The target is a DUF4296 domain-containing protein from Lewinellaceae.

Target sequence: MHPKIFILILFGAVLTAGCGEKQEKLLIDEDKLVNILAEVHMAEGEMETVNMSDRDTLGKSLYQLIMTHYGVRREDFDQTMIILREDPDRLERVYEKVLDKLSKIQAQYPDKN

Starting nanobody, numbered sequentially along the chain: QVQLVESGGGLVQAEGSLRLSCLVSGDDIRLSVMGWYRQAPGKQREFVARIDDYDNTFYADSVRGRFTISKDNSKKTLYLQMGSLQPEDTAVYYCRLLPDLGYWGQGTQVTVSS

Co-folded model of the target and the binder:
């Protein structure tokens, strides 16, 4: 589920070299990206609970639904993640926001008021 | 904007059946972005079932063969037919609007007695 992401983060932090440009502009607004990543995380969790033969089809469907909802092309999402992986401190801050959002989602109900 | 109303829960004996409904009202919401989830006391919410626009259905392994998801787009209603219920199915059941993070229905309690 996340071993490649964790490996890349740890490996990147060790191997990161300084760049001339402090921060590259993302193709997707960061707040929107945090929402997309939270949905992707939940979708990946759902895929793990279904029959293995259904996972690829369900995964493709869920990713397409998420991208369509946020009005984002899959290619722009993929490129945004490439840019973000080259900036480990920024990636860490984005993931902190994603984890915080996921925690709040699990604690909240839409009609609790 | 969007309101979700789950209904159909109740107390049922093991091996019994229940039919849950999720009525969606508000903006033009596609039912294919919704699914059923449940949360038992002291446990995390878990996925139960989803149906897409082509009527392909997806089930968690724990309910496959016992539960059937369906939809009626004209009534904007998502259904979950639950059969062969066991005490481990006891939970609050929710429909979830996938594109709107953190927006869940109020839930409906299903209690299965042994």
């Amino acid at each position: 589920m996340h071993p490649k992401i964790f490996i890349l983060i740890l490996f990147g932090a060790v191997l990161t070299a300084g760049c001339g440009e402090k921060q590259e502009k993302l193709l997707i607004d960061e707040d929107k990206l945090v929402n997309i990543l939270a949905e992707v995380h939940m979708a990946e969790g759902e895929m793990e609970t279904v029959n293995m033969s259904d996972r690829d089809t369900l995964g493709k469907s869920l990713y397409q639904l998420i991208m369509t909802h946020y009005g984002v092309r899959r290619e722009d999402f993929d490129q945004t993640m490439i840019i973000l992986r080259e900036d480990p401190d920024r990636l860490e801050r984005v993931y902190e926001k994603v984890l915080d959002k996921l925690s709040k989602i699990q604690a909240q109900y839409p009609d609790k008021n | 904007q969007v309101q979700l109303v789950e209904s159909g829960g109740g107390l049922v004996q093991a091996e019994g059946s229940l039919r849950l409904s999720c009525l969606v009202s508000g903006d033009d919401i596609r039912l294919s972005v919704m699914g059923w989830y449940r949360q038992a006391p002291g446990k995390q919410r878990e996925f139960v079932a989803r149906i897409d626009d082509y009527d392909n259905t997806f089930y968690a392994d724990s309910v496959r063969g016992r539960f059937t998801i369906s939809k009626d787009n004209s009534k904007k209603t998502l259904y979950l037919q639950m059969g062969s219920l066991q005490p481990e199915d006891t939970a609050v059941y929710y429909c979830r609007l996938l594109p709107d993070l953190g927006y869940w229905g109020q839930g409906t309690q299903v209690t299965v007695s042994s």

Every structure and every effect on binding described here comes from computation, not experiment.

Trial 1 makes Phe58Arg in the binder's CDR2, where the phenylalanine rests against target Thr57 and Leu58. Predicted binding is sharply down from the starting design, which remains the current lead. The variant has no reliable pose, so its contacts are unknown. A flexible, charged side chain is probably a poor substitute for a flat ring on this helical patch.

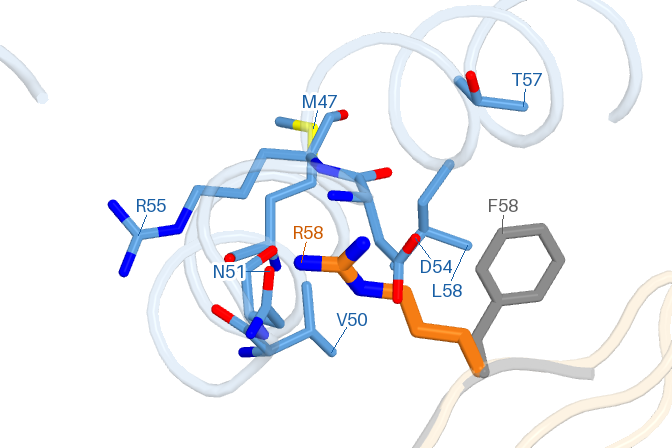
Phe58Arg overlaid on the earlier pose near target Thr57 and Leu58, with the old side chain gray, the new one orange and target residues blue. Here and below, any dashes link polar atoms that lie close in one sampled model; the text goes by what most predictions agree on, which may be fewer bonds.

Trial 2 makes Pro99Ser in CDR3, replacing a proline that lies against target His69. The mutation is predicted to improve binding, and the variant becomes the current lead. Ser99 keeps that contact and adds a backbone hydrogen bond to the histidine. Binder Leu98 picks up target Ile66, while binder Val33 and Leu101 lose their packing on target Leu65 and Met42, respectively. Removing proline frees a backbone NH and relaxes the loop, which may let it settle better against the helix.

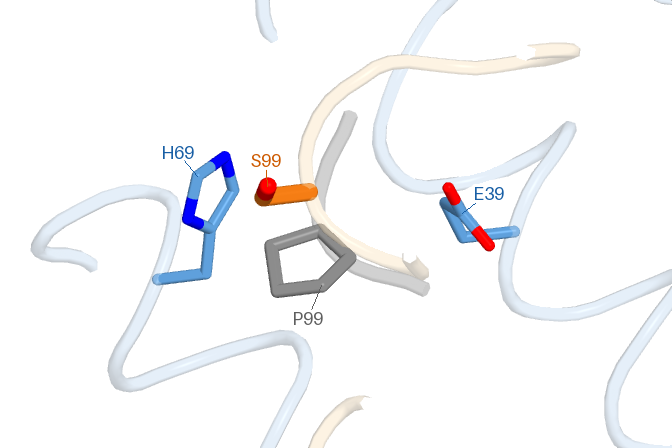
Pro99Ser with target Glu39 and His69.

Trial 3 makes Gly102Trp, at a CDR3 glycine whose backbone hydrogen-bonds to target Gln108. According to the model, this likely weakens binding a great deal, so it is dropped. Trp102 packs against target Met42, Lys101 and Ile105, and its backbone bonds to target Tyr109 instead. Binder Leu98 trades target Glu39 for Leu65. The added contacts do not explain the loss, though fitting in so large a ring may distort the loop.

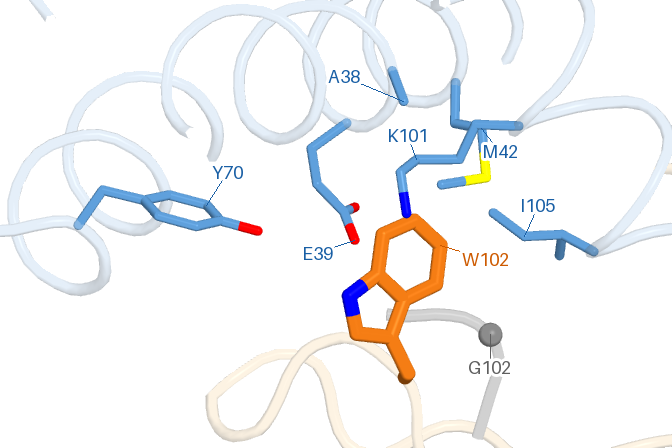
Gly102Trp near target Met42, Lys101 and Ile105, with the old binder overlaid on the new pose.

Trial 4 combines Arg50Gln and Phe58Tyr in CDR2. The arginine forms a salt bridge with target Glu46 and leans on target Leu62, while the phenylalanine covers target Thr57 and Leu58. The target is expected to be bound far less well than by the current lead, and neither mutation is kept. No dependable pose emerges. Neutral glutamine cannot make the salt bridge, which is a plausible cause, but the tyrosine's share cannot be separated out.

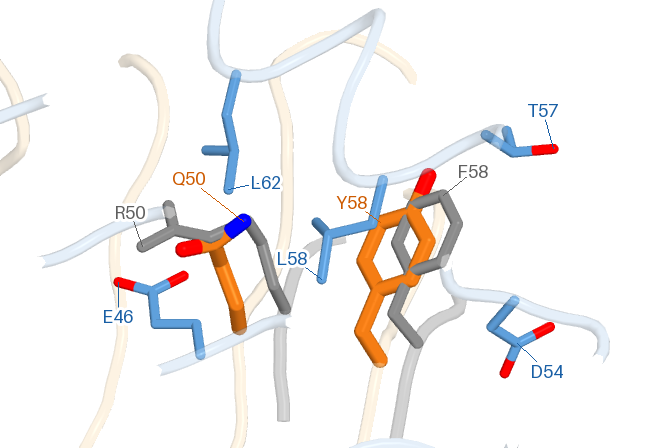
Arg50Gln and Phe58Tyr with target Glu46, Thr57, Leu58 and Leu62.

Trial 5 makes Val33Leu in CDR1, where the valine only grazes target Leu65. The binder's predicted affinity rises, making this the current lead. Leu33 packs against both Leu65 and His69 of the target. Binder Asp100 gains contact with target Asn35, and binder Leu98 lets go of target Ile66. The longer nonpolar side chain seems to close a gap that valine leaves open.

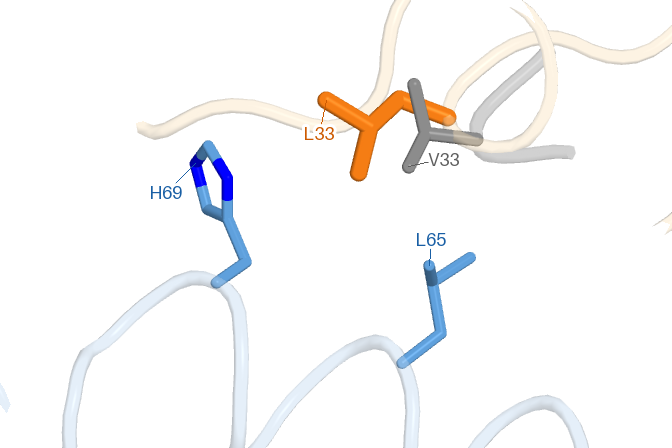
Val33Leu with target Leu65 and His69.

Trial 6 makes Asp100Leu in CDR3. The aspartate sits against target Asn35 and Tyr70, with backbone hydrogen bonds to target Tyr70 and Lys101. The modelled interaction loses much of its strength against the current lead, so aspartate stays. The model cannot place the variant with confidence. Leucine is similar in size but uncharged, suggesting that this polar site beside a lysine prefers a carboxylate.

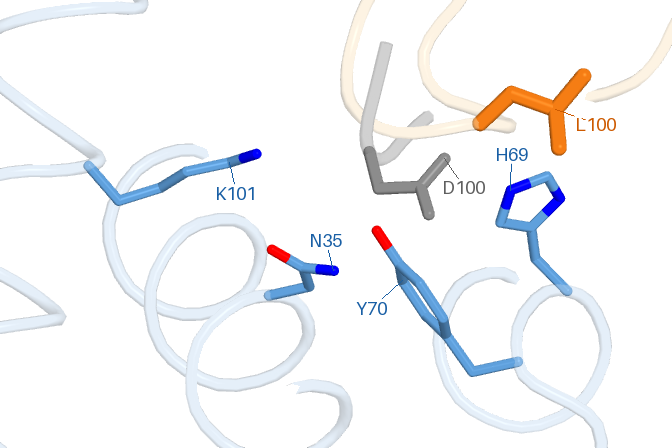
Asp100Leu overlaid on the earlier pose, near target Asn35, Tyr70 and Lys101.

Trial 7 makes Arg96Asn, at a CDR3 arginine that forms a salt bridge with target Glu39 and lies along target Met42. Computed binding is far below that of the current lead, and the mutation is discarded. Asn96 makes no lasting contact, and the pose shifts. Binder Leu33 and Leu98 both lose target His69, and Leu98 also loses target Glu39. New contacts, including a hydrogen bond from binder Asp52 to target Ser61, do not compensate. Asparagine probably lacks the reach and charge to anchor the loop.

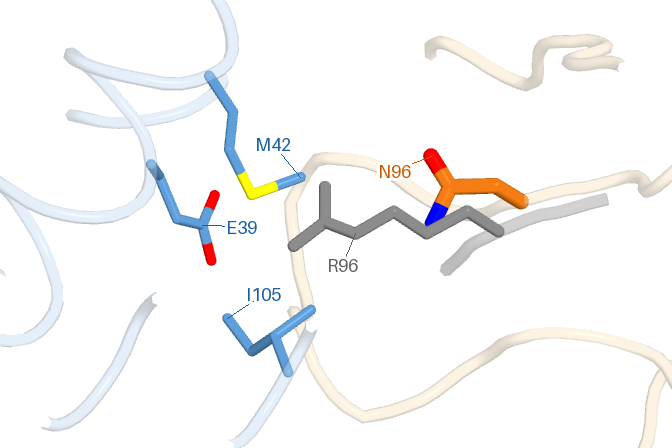
Arg96Asn with target Glu39, Met42 and Ile105.

Trial 8 pairs Met34Val with Asp100Ala. The CDR1 methionine has no consistent contact with the target, whereas the aspartate engages target Asn35, Tyr70 and Lys101. Together the mutations are predicted to impair binding severely, and both are dropped. The pose is too uncertain to read. Losing the carboxylate is the likelier cause, given trial 6, although Met34Val could also disturb the nanobody's core.

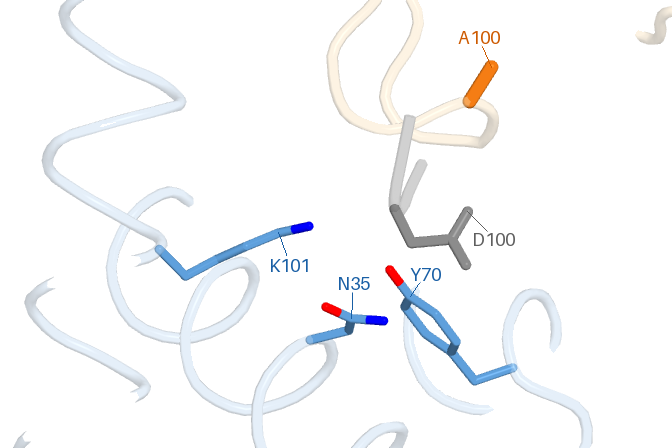
Asp100Ala overlaid on the earlier pose, near target Asn35, Tyr70 and Lys101.

Trial 9 combines Leu33Val and Asp100Trp. The leucine covers target Leu65 and His69, and the aspartate meets target Asn35, Tyr70 and Lys101. The model indicates that the pair likely diminishes binding greatly, leaving the current lead unchanged. There is no trustworthy pose. Both mutations may contribute, since one reverses trial 5 and the other puts a bulky ring into a polar site.

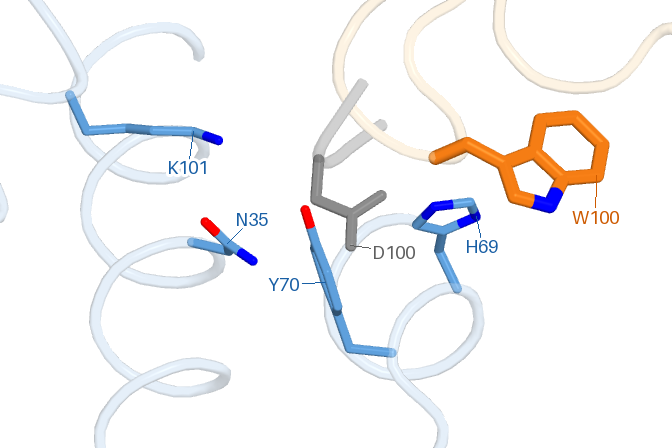
Asp100Trp overlaid on the earlier pose, near target Asn35, His69, Tyr70 and Lys101.

Trial 10 makes Leu98Trp in CDR3, where the leucine touches target Glu39 and His69. The target is predicted to be held much more weakly than by the current lead, so leucine is retained. The variant finds no convincing pose. The space between these two target residues may be too tight for an indole ring.

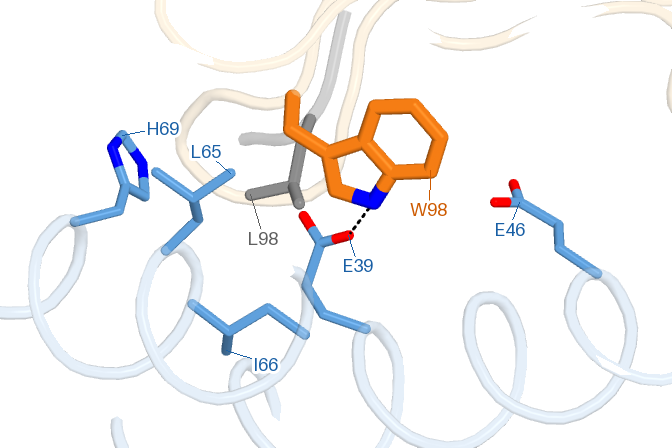
Leu98Trp with target Glu39, Leu65, Ile66 and His69.

Trial 11 combines Phe58Trp and Leu101Asp. The phenylalanine lies on target Thr57 and Leu58, and the CDR3 leucine by now just brushes target Gln108. Computed affinity rises, and the double mutant becomes the current lead. Trp58 spreads across target Asp54, Thr57, Leu58 and Ser61 and hydrogen-bonds to Thr57. Binder Asp101 makes a backbone hydrogen bond to target Gln108. The broader ring plausibly covers more of the helix, and aspartate may suit a position with little packing, but neither mutation is tested alone.

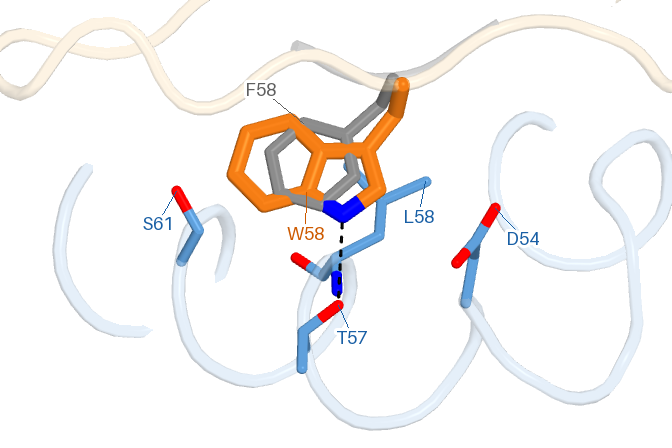
Phe58Trp with target Asp54, Thr57, Leu58 and Ser61.

Trial 12 makes Asp100Tyr and Asp101Arg. Binder Asp100 touches target Asn35 and hydrogen-bonds to target Tyr70 and, through its backbone, to target Lys101. The backbone of binder Asp101 bonds to target Gln108. The predicted interaction is far weaker than that of the current lead, and both aspartates stay. No reliable pose is found. Removing two negative charges and adding a positive one near the target's lysine is probably unfavorable, and the extra bulk may matter too.

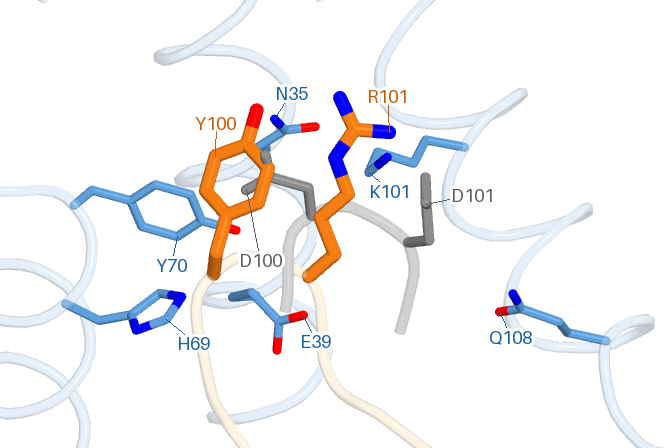
Asp100Tyr and Asp101Arg overlaid on the earlier pose, near target Asn35, Tyr70, Lys101 and Gln108.

Trial 13 pairs Tyr54Phe with Gly102Ala. The CDR2 tyrosine has no persistent target contact, and the glycine now only skims target Gln108. Predicted binding is about level with the current lead, which is kept. Binder Phe54 also stays clear of the target, Ala102 touches target Ile105, and binder Asp100 swaps packing on target Asn35 for a hydrogen bond. Both mutations appear too small and peripheral to matter much.

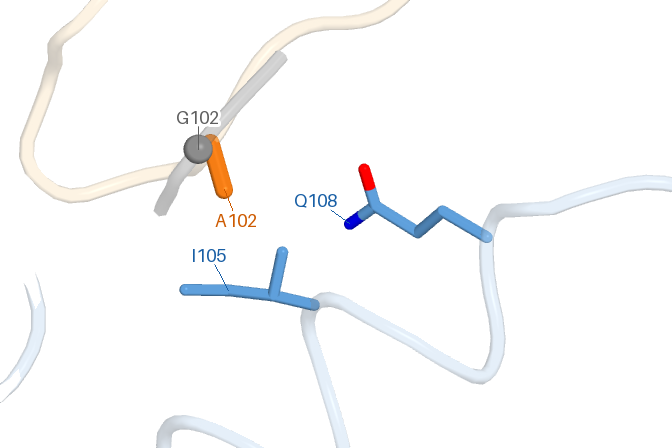
Gly102Ala with target Ile105 and Gln108.

Trial 14 makes Arg30Leu and Leu33Gly in CDR1. The arginine lightly touches target Leu65 and Thr68, while the leucine packs against target Leu65 and His69. The pair is predicted to impair binding and is not carried forward. Leu30 makes no stable contact, and Gly33 scarcely reaches target Leu65. Binder Leu98 picks up that leucine and binder Asp61 bonds to the backbone of target Asn51, but binder Tyr37, Asp100 and Asp101 each lose a contact. The gap at binder position 33 is the likelier cause, in keeping with trial 5, though it is not isolated.

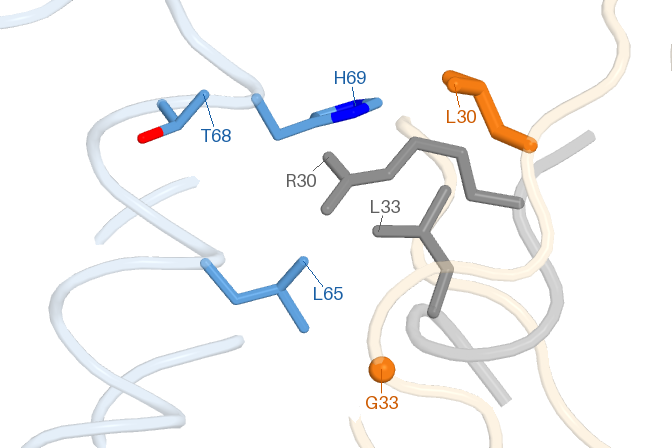
Arg30Leu and Leu33Gly with target Leu65, Thr68 and His69.

Trial 15 makes Gly102Ala alone, at the glycine that skims target Gln108. By the model's account, it likely has little effect on binding, and the current lead stands. This time Ala102 has no consistent target contact, and binder Asp100 loses its packing on target Asn35. The position seems to tolerate a methyl group without benefiting from it.

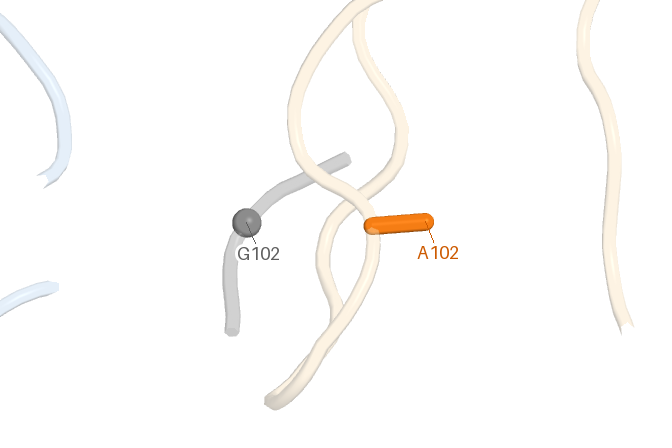
Gly102Ala with the old binder overlaid on the new pose and no target residue close enough to draw.

Trial 16 combines Arg50Gly and Asp101Asn. The arginine pairs with target Glu46 and rests on target Leu62, and the aspartate's backbone bonds to target Gln108. The target is expected to be bound much more poorly than by the current lead, so both mutations are dropped. The pose cannot be determined with confidence. As in trial 4, losing the salt bridge is the probable cause, but a contribution from Asp101Asn cannot be excluded.

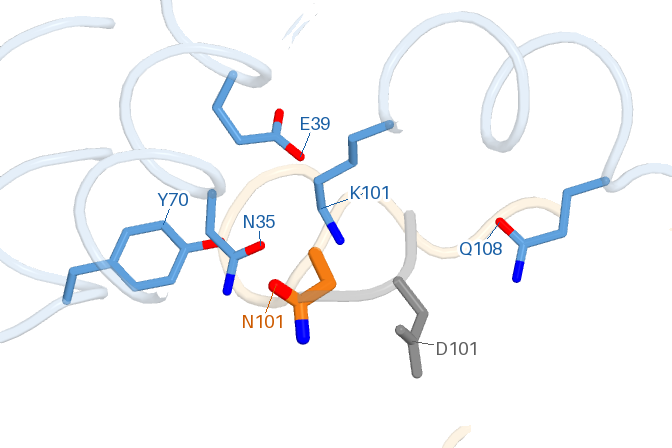
Asp101Asn overlaid on the earlier pose, near target Asn35, Lys101 and Gln108.

The best design overall comes from trial 11 and carries Val33Leu, Phe58Trp, Pro99Ser and Leu101Asp. It is predicted to bind far better than the starting nanobody, with a confidently modelled interface.

Final sequence: QVQLVESGGGLVQAEGSLRLSCLVSGDDIRLSLMGWYRQAPGKQREFVARIDDYDNTWYADSVRGRFTISKDNSKKTLYLQMGSLQPEDTAVYYCRLLSDDGYWGQGTQVTVSS

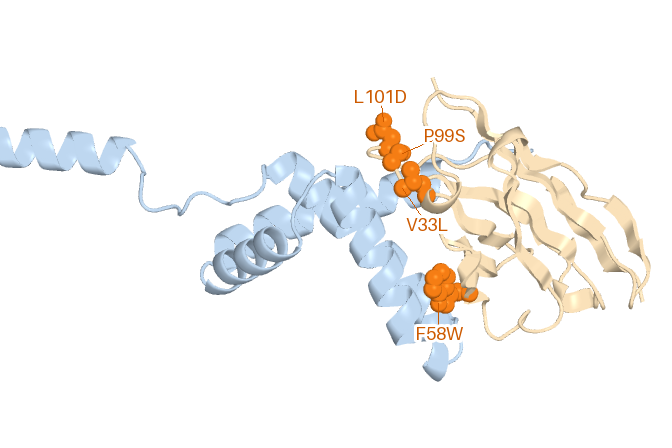
The final complex, with the target pale blue, the binder pale orange and side chains that differ from the start as orange spheres.

Against this target, the predictions favor arginines at binder positions 96 and 50, paired with target Glu39 and Glu46, and aspartate at binder position 100 among target Asn35, Tyr70 and Lys101. Every variant lacking one of these fares far worse, although Arg50 is only ever changed alongside another residue.

For packing, they favor leucine at binder position 33 over target Leu65 and His69, leucine at 98 beside target Glu39 and His69, and an aromatic ring at 58 over target Thr57 and Leu58. Serine does better than proline at binder position 99, and Trp58 and Asp101 are supported as a pair. The binder's framework, never mutated here, also carries the interface: Tyr37 and Phe47 meet target Glu46, and Trp104 lies against target Ile105, Gln108 and Tyr109.

The predictions argue against arginine at binder position 58, tryptophan at 98 or 102, a side chain smaller than leucine at 33, and any loss of the three charged anchors.